# Fitting a helical minibinder to a Xanthomonas DUF4440 protein

How can a small binder cover greasy side chains while also satisfying the charges and backbone groups among them? That is the problem posed by this site on a DUF4440 domain-containing protein from Xanthomonas, where strands, loops and a stretch of helix present a mixture of aromatic, aliphatic and charged residues.

Target sequence: MLDPAFGEFGTSGHRYTRSEVIAALRVPGVAAEYCADDFECARLAPDLAQVRYRSMDRRQGVERQALRSSLWRRNAAGWQLLFHQGTLFTENAAS

Starting binder, 63 residues: MKELKRFLKIFEKLEKIFRKKGFTPSEIQAKLATFLQEMSDSLDDETLILLFAYFYDFLFAER

Predicted complex (target, then binder):
């Protein structure tokens, strides 16, 4: 599911490698309320697509929203995530 | 787009079932990814990619 060249910029500004994301999948207790909406998909080339959306999650009463973009590339194994980026979205970020 | 909500509900149900059976998050991801790959011939690419994006972000919402 992750492209060999996968990378990610997290909402915190951290840069994540493919191996770091795979290791995070093994962490138990990822129990947060989660939903996403406003999905858009743009086919940039026959084997390349961009997905954009908004996500919301809540942990311990703290709600977080993010605008997200990801690049998906198709290869012999199918569509794989090439790059993911999240940007925190809050009403009070500038004020 | 009209199929996205239906498949999201299916994924949520499958994730809960696998969790109750004691599978790890990594094992659950692998099973759901296999399901999506098997469905790829019956879904258009945009729907498939959107489901993959939701699945990825659902597992990694803390980033």

Every structure and outcome here is a computational prediction, and none comes from an assay. Each step alters the best design so far, called the reference, and is compared with it. Changes are always in the binder, and target residues are identified as such.

## Step 1: Isoleucine 49 to valine, phenylalanine 58 to leucine

The predicted effect of trimming these two helix 3 side chains is neutral for binding. Neither the start nor the variant can be placed reliably on the target, so there are no contacts to interpret. The start remains the reference.

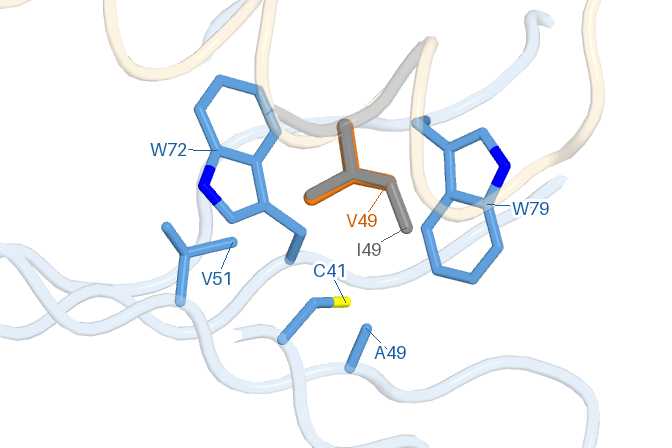
Isoleucine 49 to valine, with the old side chain gray, the new one orange, and target residues including Val51, Trp72 and Trp79 blue. Only one of the repeated predictions is pictured each time, with dashes for its possible hydrogen bonds; a bond that most other predictions lack is treated as absent in the text.

## Step 2: Tyrosine 56 to phenylalanine

The phenylalanine variant is predicted to be about as good a binder as the reference. Removing this hydroxyl from helix 3 leaves the binding mode uncertain, and tyrosine stays.

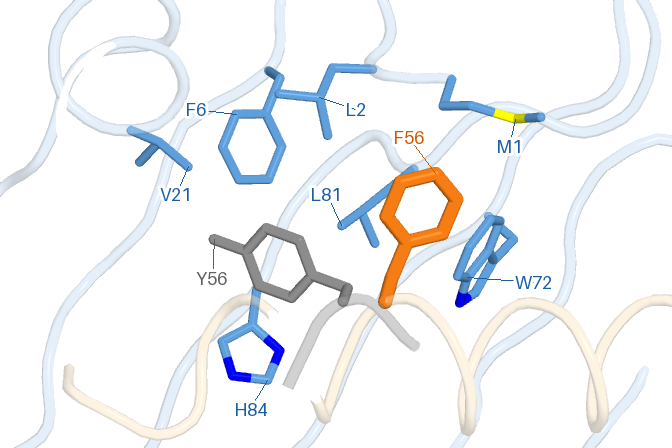
Tyrosine 56 to phenylalanine, with target Phe6, Trp72, Leu81 and His84.

## Step 3: Glutamine 29 to tyrosine, isoleucine 49 to glutamate

Predicted binding deteriorates after these changes to helices 2 and 3, and both are dropped. Glutamate would be costly if its charge were buried, but without a trustworthy pose neither change can be blamed.

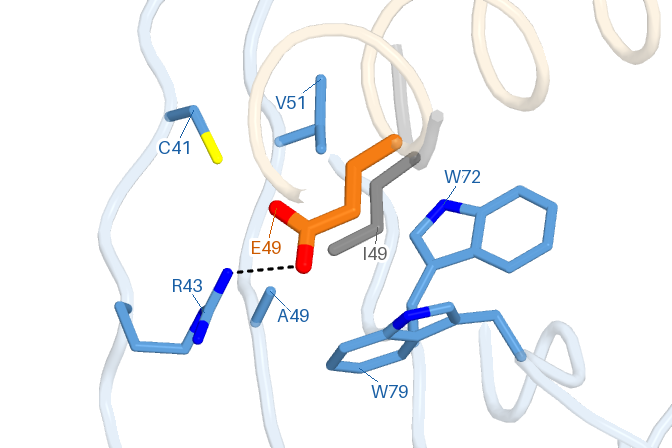
Isoleucine 49 to glutamate, with target Arg43, Val51, Trp72 and Trp79.

## Step 4: Serine 26 to lysine, aspartate 57 to serine

The computed effect of this pair is favorable for binding, and both are carried forward. A credible pose now appears. Ser57, in helix 3, hydrogen-bonds to target Tyr34 through both side chain and backbone, and rests against target Tyr34 and Tyr53. A small, neutral hydroxyl plausibly suits these rings better than a carboxylate, which is harder to strip of water. Lys26, in helix 2, has no consistent partner, though its contribution cannot be separated.

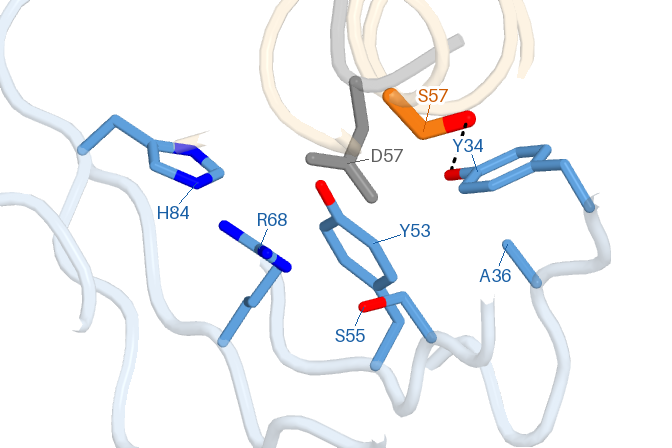
Aspartate 57 to serine, with target Tyr34, Tyr53 and Arg68.

## Step 5: Aspartate 45 to glutamate, glutamate 46 to aspartate, leucine 50 to methionine, arginine 63 to histidine

This variant is predicted to be a better binder than the reference and replaces it. On helix 3, both acids keep their salt bridges to target Arg43, and position 45 still pairs with target Arg74. Met50 covers the same patch as leucine: target Phe39, Cys41 and Val51. At the binder's tail, His63 trades a salt bridge with target Glu8 for a hydrogen bond, preserving the backbone bonds to target Thr11.

Elsewhere, binder Met1 and Leu4 reach target Phe39, while a few contacts vanish, including the backbone bond from binder Ser57. The gain may reflect a better overall fit, with no single change isolated.

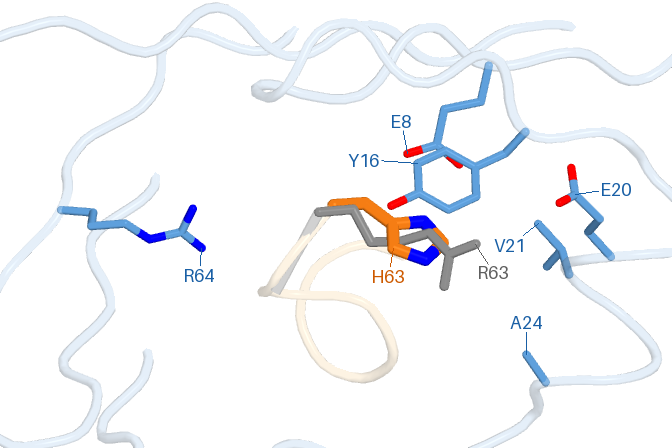
Arginine 63 to histidine, with target Glu8 and Tyr16.

## Step 6: Arginine 19 to lysine

Modelled binding deteriorates with lysine at this helix 1 position, so arginine stays. Neither side chain holds a lasting contact with the target, and the contacts leave the loss unexplained.

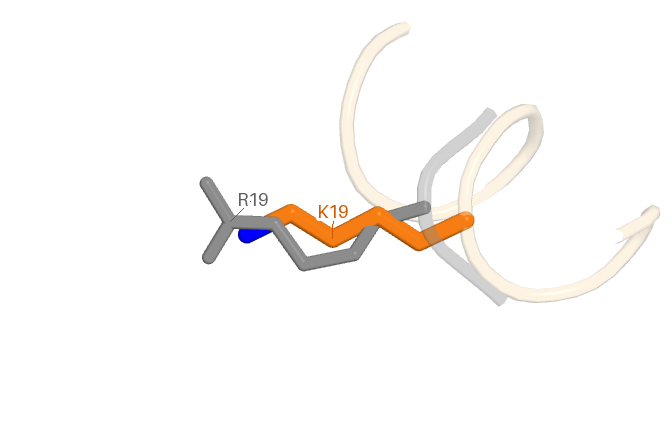
Arginine 19 to lysine, with the old binder laid onto the new pose and no target residue near enough to draw.

## Step 7: Proline 25 to asparagine

The predicted effect of asparagine is favorable for binding, and it joins the reference. Proline, at the start of helix 2, has no stable target contact. Asn25 makes a backbone-to-backbone hydrogen bond with target Val30 and bonds to the backbone of target Ala32. Unlike proline, asparagine offers a backbone NH and a side-chain amide, which probably help it grip this loop. Next door, binder Lys26 now bonds to the backbone of target Leu25.

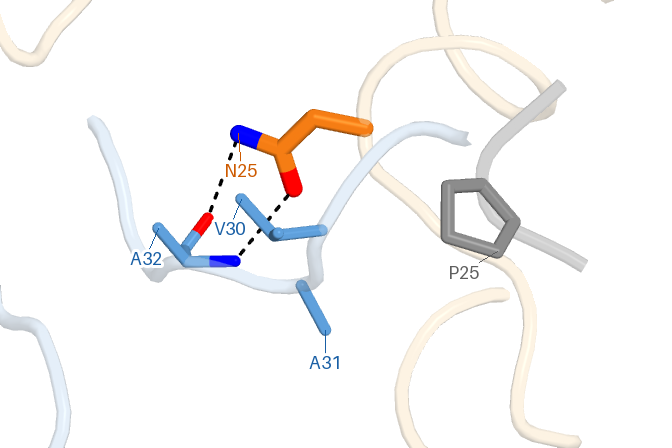
Proline 25 to asparagine, with target Val30, Ala31 and Ala32 and the old binder laid onto the new pose.

## Step 8: Alanine 53 to serine, phenylalanine 58 to alanine

This helix 3 variant is expected to be a worse binder than the reference and is set aside. Ser53 retains alanine's contacts with target Val51 and Tyr53 and hydrogen-bonds to target Trp72. Ala58 still meets target Tyr34, but offers much less surface than a phenyl ring. That may be the cost, along with the bonds that binder Arg19 and Asn25 lose to target Ala32.

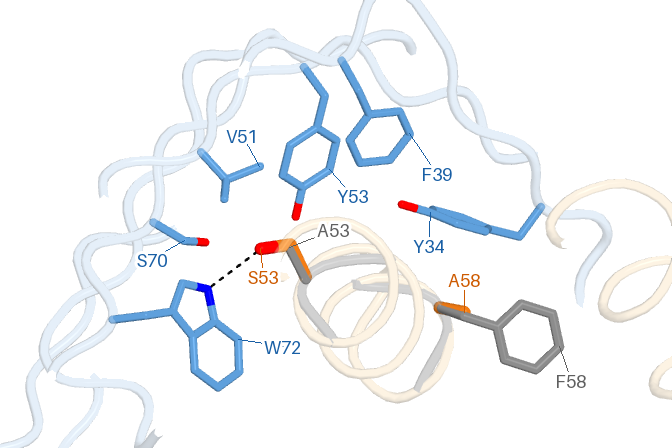
Alanine 53 to serine and phenylalanine 58 to alanine, with target Tyr34, Tyr53 and Trp72.

## Step 9: Methionine 50 to leucine, alanine 61 to serine

Predicted binding deteriorates sharply after this pair, and neither is kept. Leu50 holds the hydrophobic patch but misses target Glu40. In the tail, Ser61 gains a hydrogen bond to target Arg59 while giving up contact with target Asp57 and a backbone bond to target Arg68. The bonds to target Ala32 also go. A hydroxyl at 61 may pull the tail out of position, although leucine could share the blame.

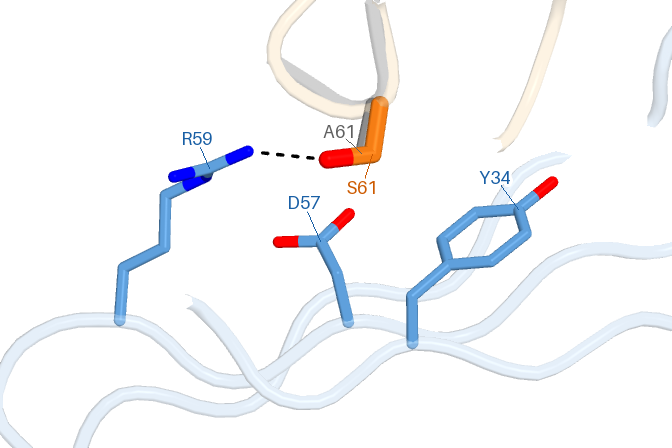
Alanine 61 to serine, with target Tyr34, Asp57 and Arg59.

## Step 10: Glutamate 45 to leucine, tyrosine 56 to histidine

The computed effect of these changes is strongly unfavorable for binding, and the reference stands. Leucine cannot replace glutamate's salt bridges to target Arg43 and Arg74 or its hydrogen bond to target Trp79. His56 finds target Trp72 and the backbone of target Met1, but abandons tyrosine's bond to target Glu8 and its packing against target Leu81 and His84. The pose shifts, plausibly because helix 3 loses two anchors at once.

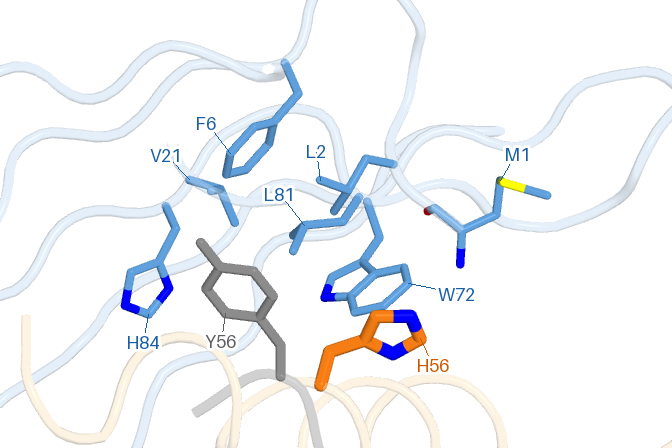
Tyrosine 56 to histidine, with target Met1, Trp72, Leu81 and His84.

## Step 11: Arginine 19 to lysine

Tried in the present background, the lysine variant is again predicted to be a worse binder than the reference, and is dropped. Arg19 by now hydrogen-bonds to the backbone of target Ala32. Lysine bonds to the backbone of target Val30 instead, while binder Asn25 and Lys26 lose their bonds to target Ala32 and Leu25. Arginine's longer, forked side chain may support this network, though that would not explain step 6.

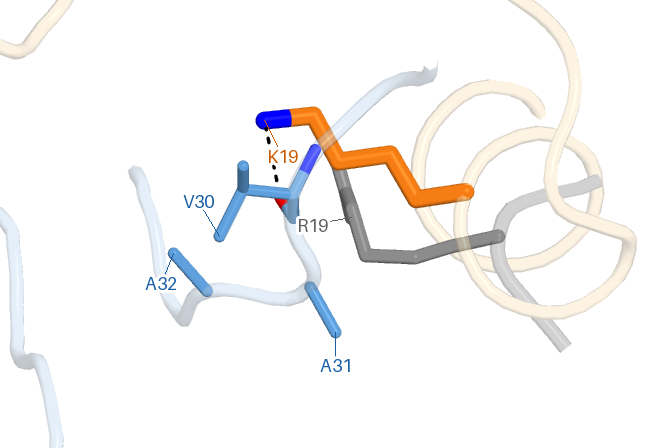
Arginine 19 to lysine, with target Val30, Ala31 and Ala32 and the old binder laid onto the new pose.

## Step 12: Arginine 19 to lysine, serine 57 to glycine, phenylalanine 58 to isoleucine, glutamate 62 to asparagine

Modelled binding deteriorates after these changes, and none is retained. Gly57 loses serine's hydrogen bonds to target Tyr34 and Arg68, and glycine also tends to loosen helices. Lys19 only grazes target Ala32. Ile58 still lies against target Tyr34, and Asn62, in the tail, engages target Arg59 and Arg64, apparently too little to compensate.

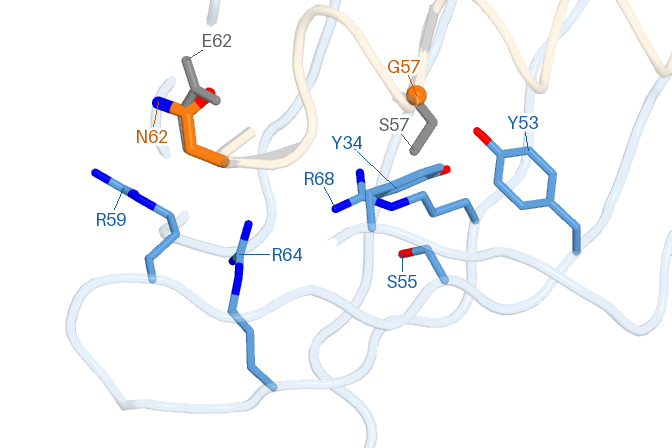
Serine 57 to glycine and glutamate 62 to asparagine, with target Tyr34, Tyr53, Arg59, Arg64 and Arg68.

## Step 13: Tyrosine 54 to tryptophan, serine 57 to aspartate

The predicted effect of this helix 3 pair is unfavorable for binding, so both are discarded. Trp54 still meets target Tyr34 and Phe39 but loses target Ala36. Binder Asp57 gains a salt bridge with target Arg68, yet contacts with target Ala32 and Cys35 disappear elsewhere. The new ion pair may not repay the cost of partly burying a charge, or the larger ring may fit poorly.

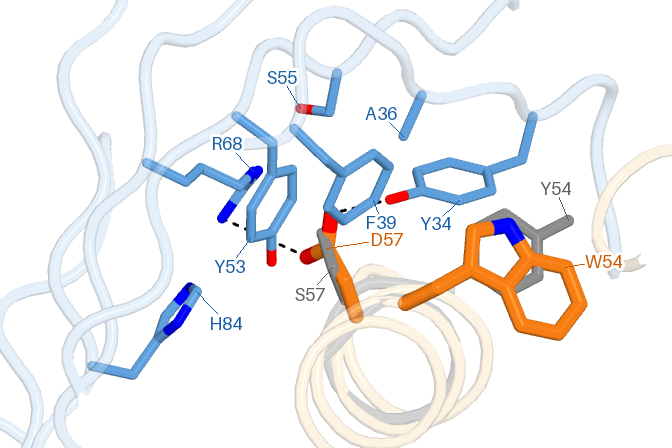
Tyrosine 54 to tryptophan and serine 57 to aspartate, with target Tyr34, Ala36, Phe39 and Arg68.

## Step 14: Alanine 61 to proline, glutamate 62 to glutamine

This tail variant is predicted to be a better binder than the reference and takes its place. Pro61 preserves alanine's contacts, including backbone bonds to target Arg64 and Arg68, and also reaches target Val30. Its ring may hold the tail in a useful shape. Gln62, like glutamate, only brushes the target, though removing a charge could matter too. Binder Glu15 gains a bond to the backbone of target Tyr34.

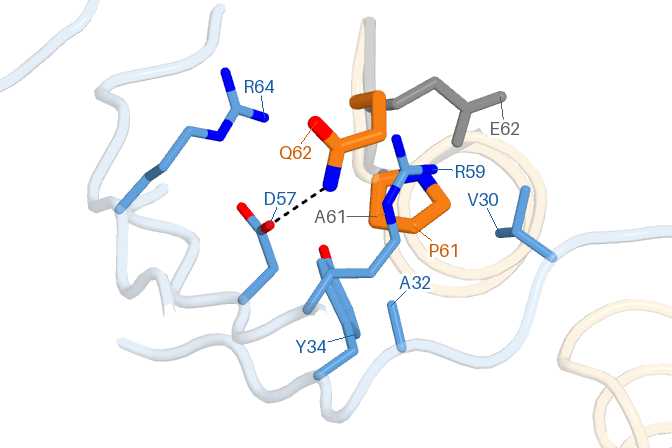
Alanine 61 to proline and glutamate 62 to glutamine, with target Val30, Tyr34, Asp57 and Arg64.

## Step 15: Arginine 19 to tyrosine, aspartate 46 to tyrosine

Computed binding deteriorates greatly with the two tyrosines, and the reference is unchanged. Tyr46 touches target Arg43 but cannot form aspartate's salt bridge. Tyr19 lies along target Gly29 to Ala31 without arginine's bond to target Ala32, and binder Asn25 loses its hold on target Val30. Aromatic bulk seems a poor substitute for these polar pairings.

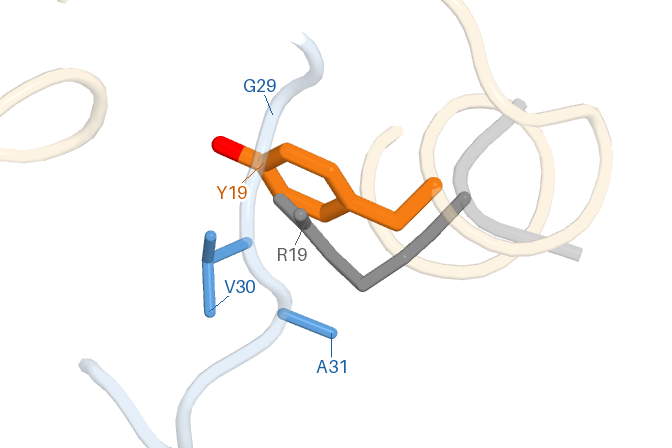
Arginine 19 to tyrosine, with target Gly29, Val30 and Ala31 and the old binder laid onto the new pose.

## Step 16: Asparagine 25 to methionine, glutamine 62 to tyrosine

The modelled effect of this pair is unfavorable for binding, and neither is adopted. Met25 touches only target Gly29, forfeiting asparagine's bonds to the loop. Tyr62 packs against target Val30, Ala32 and Arg59 and bonds to the backbone of target Ala31, but binder Glu15 and Arg19 lose their bonds to the target backbone. The disrupted network probably outweighs the new contacts.

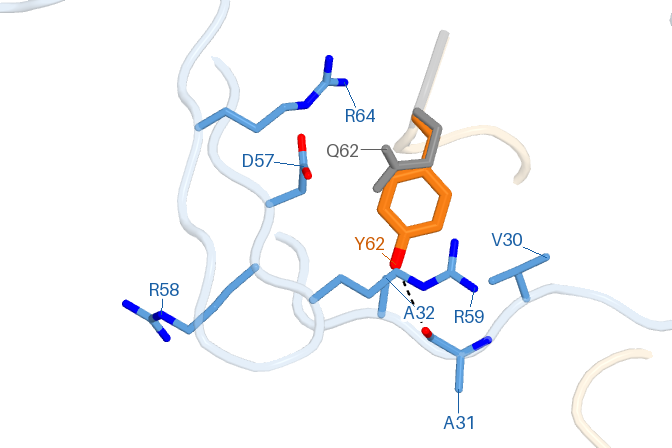
Glutamine 62 to tyrosine, with target Val30, Ala31, Ala32 and Arg59.

## Step 17: Isoleucine 49 to leucine, alanine 53 to serine

This variant is predicted to be a better binder than the reference, and both changes are kept. Leu49 stays against target Trp72 and Trp79 while leaving target Ala49. Ser53 again hydrogen-bonds to target Trp72, and binder Ser57 exchanges its bond to target Arg68 for one to target Tyr53. Small hydroxyls may suit the polar edges of these rings. This suggests that the loss in step 8 owes more to Ala58, but the backgrounds differ and Ser53 is never tested alone.

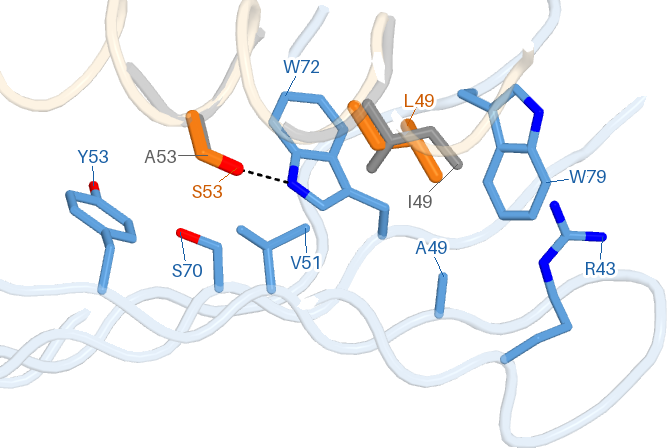
Isoleucine 49 to leucine and alanine 53 to serine, with target Val51, Tyr53, Trp72 and Trp79.

## The resulting design

The step 17 design is the best overall, with a confidently modelled interface and far better predicted binding than the start.

Final sequence: MKELKRFLKIFEKLEKIFRKKGFTNKEIQAKLATFLQEMSDSLDEDTLLMLFSYFYSFLFPQH

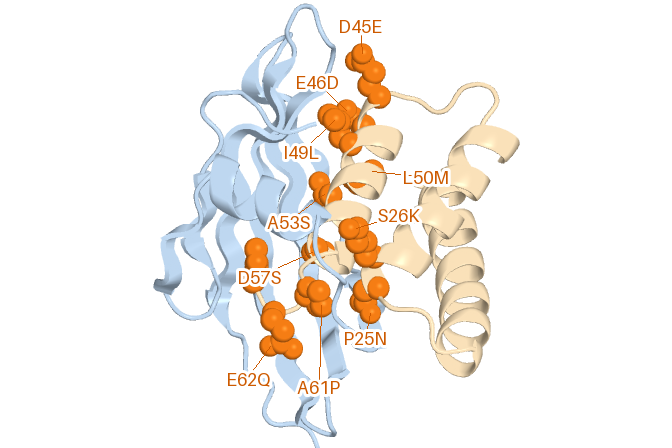
The whole final complex, with the target pale blue, the binder pale orange, and side chains that differ from the start as orange spheres.

## What this target wants from a binder

The predictions favor a helix 3 that covers the target's aromatic surface with Leu49, Met50, Phe52, Tyr54, Tyr56 and Phe58. Among these, small hydroxyls at 53 and 57 bond to target Trp72, Tyr34 and Tyr53, while acids at 45 and 46 meet the charge of target Arg43 and Arg74.

Around that core, they favor hydrogen bonds to the target's backbone from binder Glu15, Arg19, Asn25 and Lys26. In the tail, they prefer a compact, nonpolar Pro61 whose backbone reaches target Arg64 and Arg68, with binder His63 beside target Glu8 and Thr11.

The predictions disfavor even the mild swap to lysine at 19. They also disfavor variants that remove either acid, put glycine or aspartate at 57, cut Phe58 back to alanine or place serine at 61, and larger aromatic rings do not rescue lost polar bonds. Only the preferences for asparagine over proline at 25 and arginine over lysine at 19 rest on single changes; the rest are inferred from grouped changes and modelled contacts.